Interviewer: The target is a DUF2750 domain-containing protein from Pseudomonadota.

Target sequence: MMAIHLMADLESDKQRFITRARQSGKVWGLRWKEDGEDKWAYCLSNNTEGDDDLESDISVFVFWSDQAYARRHAVAEWAKYVATSIELDEFIEYWLSNMQEEGVLVGVNFNAELAGIELEPAVLAEALAG

Starting nanobody, numbered sequentially along the chain: AVQLQASGGGFVQPGGSLRLSCAASGFLPFILSMGWFRQAPGKEREFVSAIRLLDGRTYYADSVKGRFTISRDNSKNTVYLQMNSLRAEDTATYYCAATSKVTLELRNVNYWGQGTQVTVSS

Predicted starting complex, target first:
């Protein structure tokens, strides 16, 4: 995330997410389900509005365009999580709208270092709907 | 959206106990913390206790530490506040709260319950 070309790579990852999700009709998150709970993978936002708050309270929920890509991230704290699909129409109409209401961000096709473009859910919803 | 239904308030003598419940329903996957705030007449709403839903870590205001215990049941849609050794200054409306942020704070509450009255008097 230091080179001038990093933003172009992250923009390409975002565009690949949009293209592949529209083609397949699905998006993929990492899910841990236990005793009636649903837990989905998230990380903390790098978009700090304060000075040096190393623990931003803004959650970024992460999704991938492909099952295999999502599964490769089921490591470390996400090792027990399972790549799980969400139908694209449901993702747009229900998931992204609730995330927008709650003030969380969405990350798409984050790489192995969990670098990627963080989006307002409403912005992603518009891009996915075309 | 998330709906929170708080219950369990009432009248109790000093030194007594009450147990509050907060049942959550609706779109729950991204709720990361739940807990309780309280507000006495003429005062600002203040933090009481929180539980992080991912790992069960609990937090308490200094004024209630050692007397109040927050917990959740195994169904995970309900949190409880066990209030022991109640004092007159605990008299307030207690509000269940939920957030999609890691740390529950007044400024980041996404959803509030309607509140349940706790009155501690002789």
């Amino acid at each position: 995330m230091m080179a001038i070309h990093l933003m172009a790579d992250l923009e390409s990852d975002k565009q690949r997410f949009i293209t592949r999700a529209r083609q397949s009709g699905k998006v993929w998150g990492l899910r841990w389900k236990e005793d009636g709970e649903d837990k989905w993978a998230y990380c903390l936002s790098n978009n700090t509005e304060g000075d040096d708050d190393l623990e931003s309270d803004i959650s970024v929920f992460v999704f991938w365009s492909d099952q295999a890509y999502a599964r490769r991230h089921a490591v470390a704290e996400w090792a027990k999580y399972v790549a799980t699909s969400i139908e694209l129409d449901e993702f747009i109409e229900y998931w992204l709208s609730n995330m927008q209401e709650e003030g969380v961000l969405v990350g798409v096709n984050f790489n192995a270092e969990l670098a990627g473009i963080e989006l307002e859910p409403a912005v992603l919803a518009e891009a996915l709907a075309g | 959206a998330v709906q929170l239904q708080a219950s369990g308030g009432g009248f109790v003598q000093p030194g007594g106990s009450l147990r509050l419940s907060c049942a959550a329903s609706g779109f729950l996957p991204f709720i990361l913390s739940m807990g309780w705030f309280r507000q006495a007449p003429g005062k600002e709403r203040e933090f009481v206790s929180a539980i992080r839903l991912l790992d069960g870590r609990t937090y308490y205001a200094d004024s209630v530490k050692g007397r109040f215990t927050i917990s959740r049941d195994n169904s995970k849609n309900t949190v409880y506040l066990q209030m022991n050794s109640l004092r007159a200054e605990d008299t307030a409306t207690y509000y269940c709260a939920a957030t999609s942020k890691v740390t529950l704070e007044l400024r980041n509450v996404n959803y509030w319950g309607q509140g349940t009255q706790v009155t501690v008097s002789s």

Designer: Every complex here is a computed model, and every binding outcome is predicted from those models rather than measured.

Interviewer: The first round makes two swaps in the binder, Phe30→Tyr + Ser100→Asn. What happens?

Designer: The pair is predicted to diminish binding, so the start remains the running best. Originally, Phe30 in the binder's CDR1 loop rests against the target's Trp40, Phe61, Trp95 and Met99, while Ser100 in CDR3 hydrogen-bonds to target Ser59 and Glu102. The variant cannot be placed reliably on the target, and this round cannot separate the two swaps.

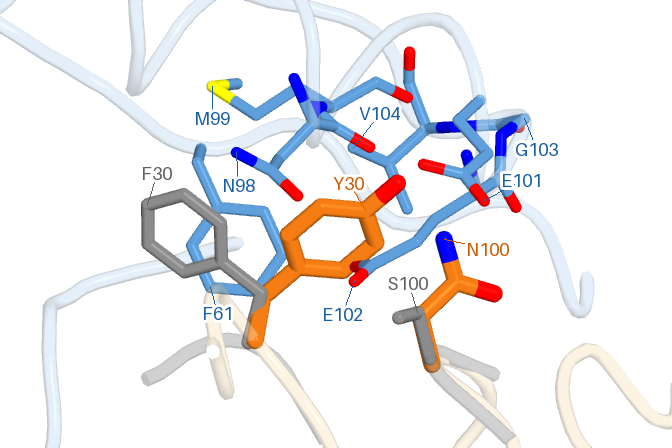
Phe30→Tyr + Ser100→Asn overlaid on the earlier pose, with old side chains gray, new ones orange, and target residues including Phe61, Met99 and Glu102 blue. Only one of the repeated predictions is pictured each time, with dashes for its possible hydrogen bonds; a bond that most other predictions lack is treated as absent in the text.

Interviewer: What about Lys101→Arg in CDR3?

Designer: That design is far more likely to bind, by the model, and becomes the running best. The lysine hydrogen-bonds to the backbone of target Glu102, whereas the arginine lies against target Ile58. Its broad, flat tip may suit that loop better. Elsewhere, binder Phe30 trades target Trp40 for Asn98, and binder Lys76 leaves target Glu37.

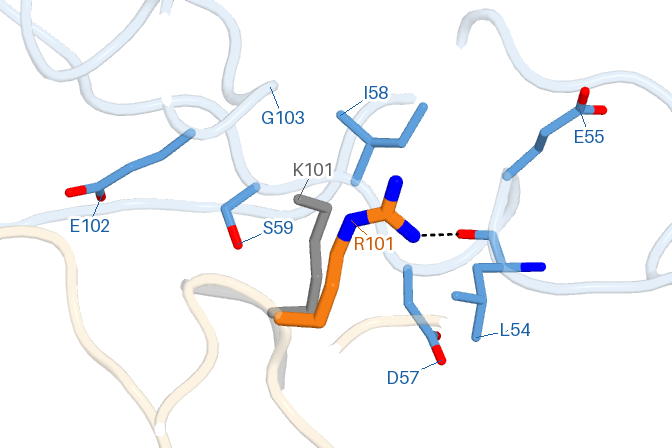
Lys101→Arg with target residues including Ile58, Ser59 and Glu102.

Interviewer: With Arg101 carried forward, how does Phe30→Ile fare?

Designer: It is predicted to diminish binding sharply and is dropped. The binder's phenylalanine sits among target Phe61, Trp95, Asn98 and Met99, a largely nonpolar patch. No dependable pose emerges with isoleucine, but a shorter, branched side chain plausibly cannot cover the surface that the ring does.

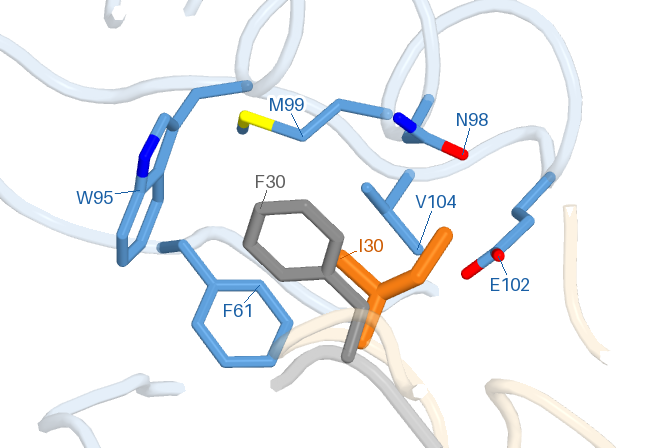
Phe30→Ile overlaid on the earlier pose, near target Phe61, Trp95 and Met99.

Interviewer: And Tyr111→Ser, at the end of CDR3?

Designer: By the model, binding becomes much less likely, so tyrosine stays. It both hydrogen-bonds to target Glu102 and leans against it. Serine makes no lasting contact, and binder Phe30 also loses touch with target Asn98. Serine still has a hydroxyl, but probably lacks the reach to use it.

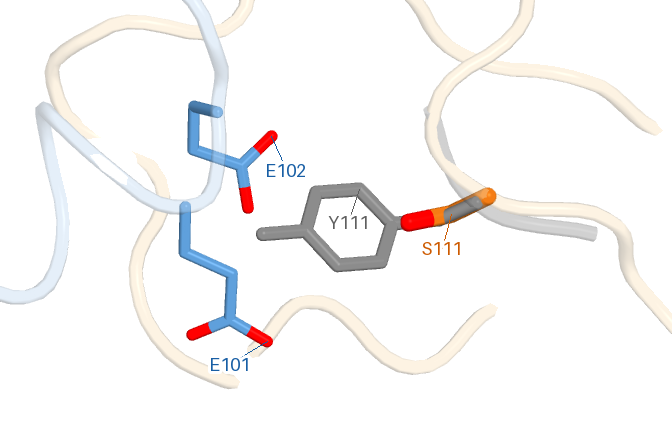
Tyr111→Ser beside target Glu101 and Glu102.

Interviewer: What does Phe27→Asp do in CDR1?

Designer: This swap is predicted to diminish binding greatly, and the running best stands. The binder's ring lies along a target helix, touching Tyr94, Trp95 and Asn98. The aspartate variant has no trustworthy pose. A small, charged group is presumably a poor partner for those aromatics, since it pays heavily for shedding water.

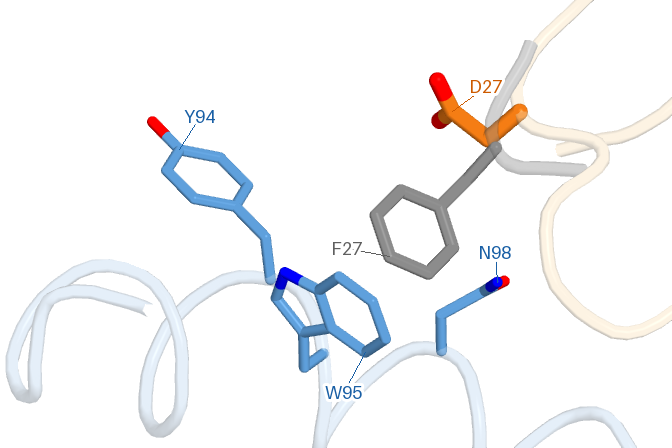
Phe27→Asp with target Tyr94, Trp95 and Asn98.

Interviewer: How about Phe30→Tyr on its own?

Designer: The variant is far less likely to bind, by the model, and is set aside. It yields no reliable pose to compare with phenylalanine's contacts at target Phe61, Trp95, Asn98 and Met99. Only a hydroxyl is added, so I infer that this patch lacks either room or a hydrogen-bond partner for it.

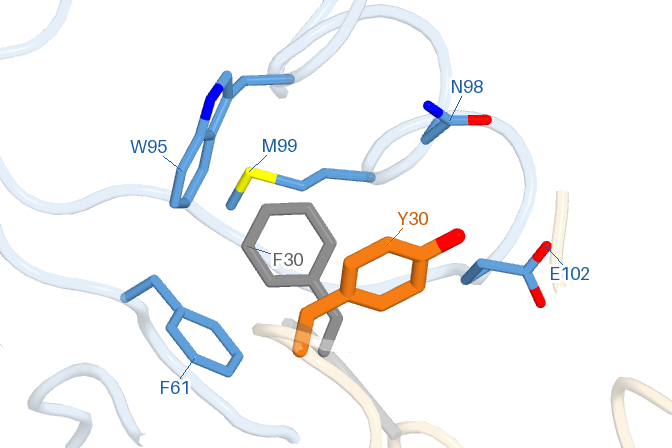
Phe30→Tyr among target Phe61, Trp95, Asn98 and Met99.

Interviewer: This round has Leu54→Asp in the binder's CDR2. What is the result?

Designer: It is predicted to boost binding strongly, giving a new running best. Leucine rests against target Lys39 and Tyr42, with a backbone hydrogen bond to Lys39. Aspartate keeps that bond and adds one to Tyr42, while binder Asn74 comes against target Gly36. A carboxylate is a good acceptor for a tyrosine hydroxyl, which may explain the gain.

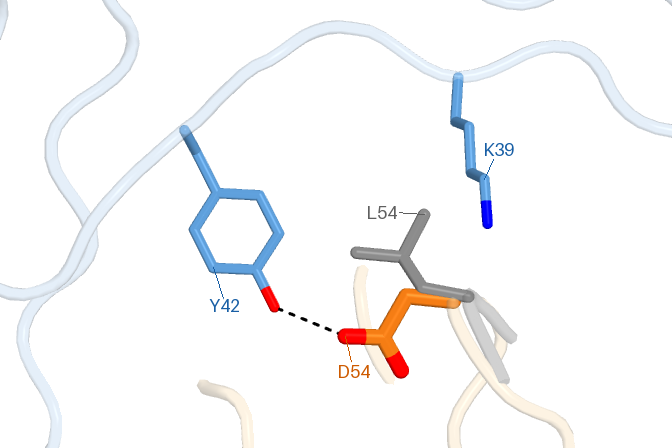
Binder Leu54→Asp with target Lys39 and Tyr42.

Interviewer: On top of that, what comes of Pro29→Ile + Glu105→Thr?

Designer: Together they make binding more likely, by the model, and both join the running best. In CDR1, isoleucine touches target Trp40 and Trp95, as proline does. In CDR3, glutamate has no stable partner, but threonine hydrogen-bonds to the backbone of the target's Leu54. Binder Arg101 now touches that leucine too, although some contacts disappear, including binder Leu32 with target Phe61. Either swap, or both, could be responsible.

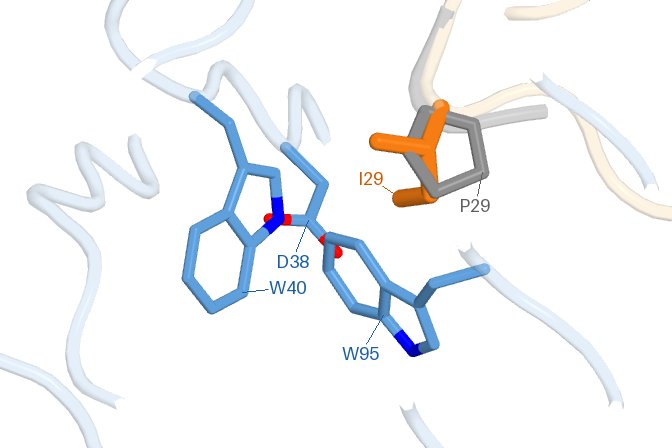
Pro29→Ile with target Asp38, Trp40 and Trp95.

Interviewer: What about the CDR3 neighbors, Ser100→Arg + Arg101→Phe?

Designer: They are predicted to diminish binding severely, and neither is kept. In the running best, binder Ser100 bonds to target Ser59 and Glu102. Binder Arg101 spans target Leu54, Ser56 and Ile58 and bonds to the Ser56 backbone. The variant's placement is uncertain. Arginine may crowd the serine's spot, and phenylalanine's side chain cannot donate that hydrogen bond, but neither effect is isolated.

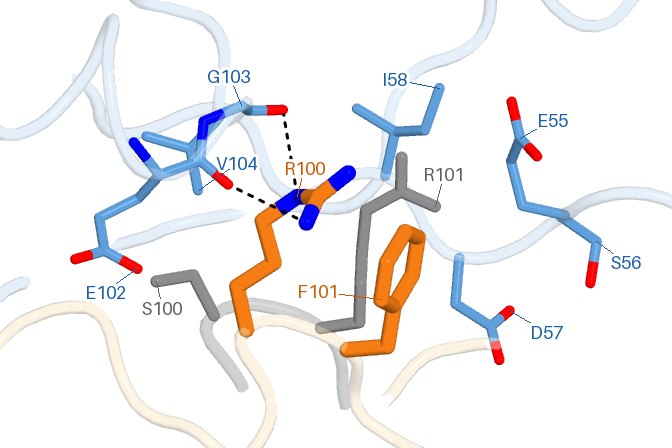
Ser100→Arg + Arg101→Phe near target Ser56, Ile58 and Glu102.

Interviewer: How does Leu32→Ala + Tyr111→His compare?

Designer: It is much less likely to bind, by the model, so the running best holds. Binder His111 preserves tyrosine's contacts with target Glu102, whereas Ala32 in CDR1 loses leucine's contact with target Tyr42. Binder Val102 also leaves Tyr42, and binder Ser100 loses its bond to target Ser59. That casts suspicion on the alanine without clearing the histidine.

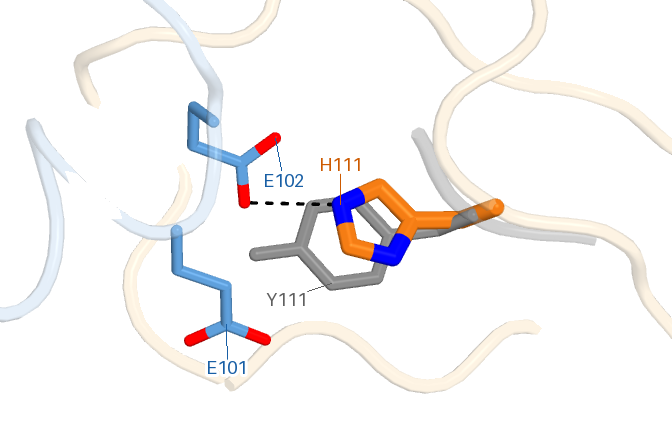
Tyr111→His beside target Glu101 and Glu102.

Interviewer: And Asn110→Asp in CDR3?

Designer: The swap is predicted to diminish binding and is left behind. Asparagine touches target Glu102 and hydrogen-bonds to its backbone. Aspartate still touches it, but loses the bond and brings one negative charge close to another. The two side chains are nearly the same shape, so repulsion and the missing donor are the likely causes.

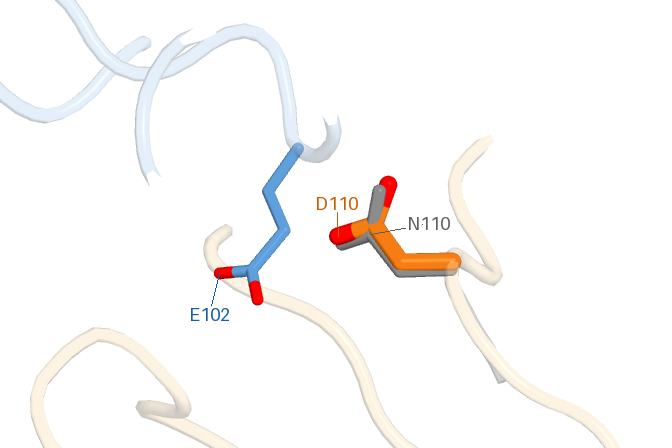
Asn110→Asp with target Glu102.

Interviewer: What happens with Phe27→Tyr + Asn110→Leu?

Designer: Binding is less likely, by the model, and the running best is unchanged. Binder Tyr27 keeps target Asn98 but gives up Tyr94 and Trp95. Binder Leu110 touches target Glu102 without asparagine's hydrogen bond, and binder Ala1 loses its backbone bond to target Asn98. Both swapped positions lose something, so both may contribute.

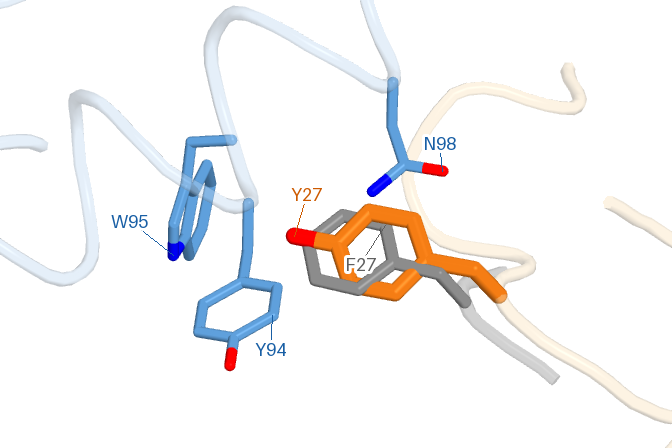
Phe27→Tyr with target Tyr94, Trp95 and Asn98.

Interviewer: How about Arg52→Leu + Ser100→Ala?

Designer: Predicted binding stays about level, and the pair is not adopted. Arg52 in CDR2 only grazes target Tyr42, and leucine finds no consistent partner. Binder Ala100 keeps the backbone bond to target Ser59 but loses serine's bond to target Glu102. That suggests the hydroxyl is dispensable, unless the two swaps offset each other.

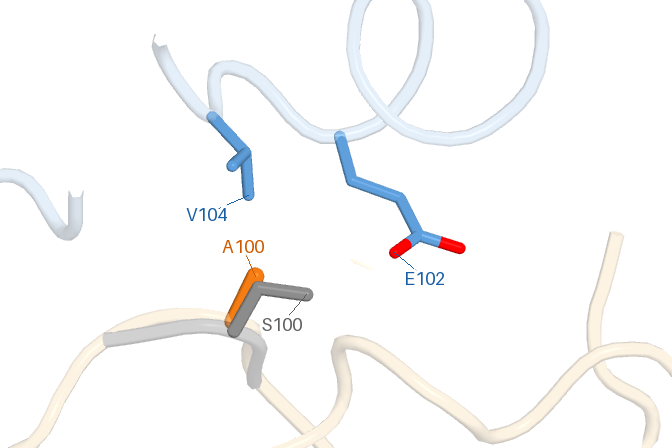
Ser100→Ala with target Glu102 and Val104.

Interviewer: What does Leu53→Trp do in CDR2?

Designer: By the model, this design is about as likely to bind, so leucine remains. Either side chain merely brushes target Glu37 and Lys39, so the larger ring seems to have little to engage. Binder Thr105 and Arg107 gain contacts with target Glu55 and Asp53, respectively, without evident benefit.

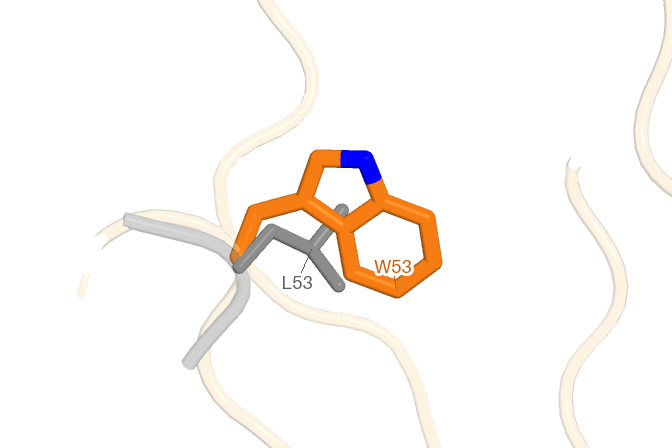
Leu53→Trp, with no target residue near enough to be drawn.

Interviewer: And Thr103→Glu in CDR3?

Designer: It is predicted to leave binding much the same and is not carried forward. Both residues hydrogen-bond to target Ser56 through their own backbone, which probably explains why this change of side chain matters little.

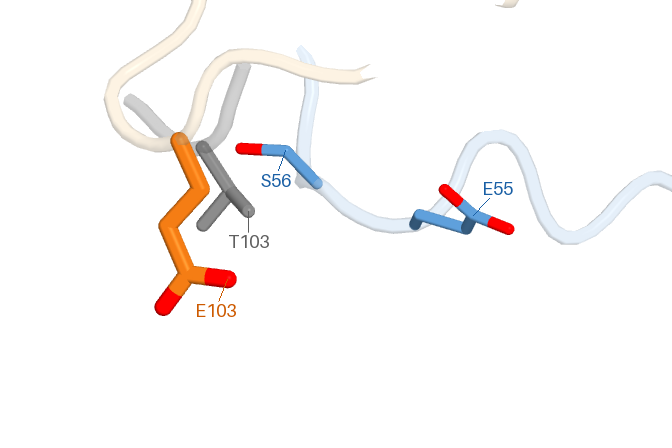
Thr103→Glu with target Glu55 and Ser56.

Interviewer: Which design ranks highest overall?

Designer: The one carrying Pro29→Ile + Leu54→Asp + Lys101→Arg + Glu105→Thr. By the model, it is far more likely to bind than the start, and its interface is predicted with confidence.

Its sequence: AVQLQASGGGFVQPGGSLRLSCAASGFLIFILSMGWFRQAPGKEREFVSAIRLDDGRTYYADSVKGRFTISRDNSKNTVYLQMNSLRAEDTATYYCAATSRVTLTLRNVNYWGQGTQVTVSS

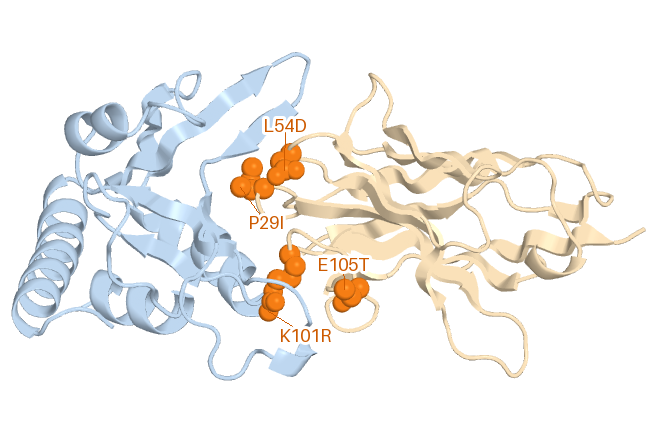
The whole final complex, with the target pale blue, the binder pale orange, and side chains that differ from the start as orange spheres.

Interviewer: So what does this target want from a binder?

Designer: The predictions favor a nonpolar CDR1, with Phe27 and Phe30 against the target helix around Trp95, Ile29 beside target Trp40, and probably Leu32 on target Tyr42. Around that core they favor hydrogen bonding: binder Asp54 to target Tyr42, binder Arg101 along the target's Leu54 to Ile58 stretch, and binder Asn110 and Tyr111 at target Glu102. Binder Ile29 and Thr105 are supported only as a pair. A small residue seems to suit binder position 100, while positions 52, 53 and 103 tolerate the swaps tried.

On the binder, the predictions argue against isoleucine or even tyrosine at 30, aspartate at 27 or 110, and shrinking Tyr111 to serine. Negative charge has to be judged site by site: it is favored beside target Lys39 and Tyr42, but disfavored against the aromatic helix or next to target Glu102.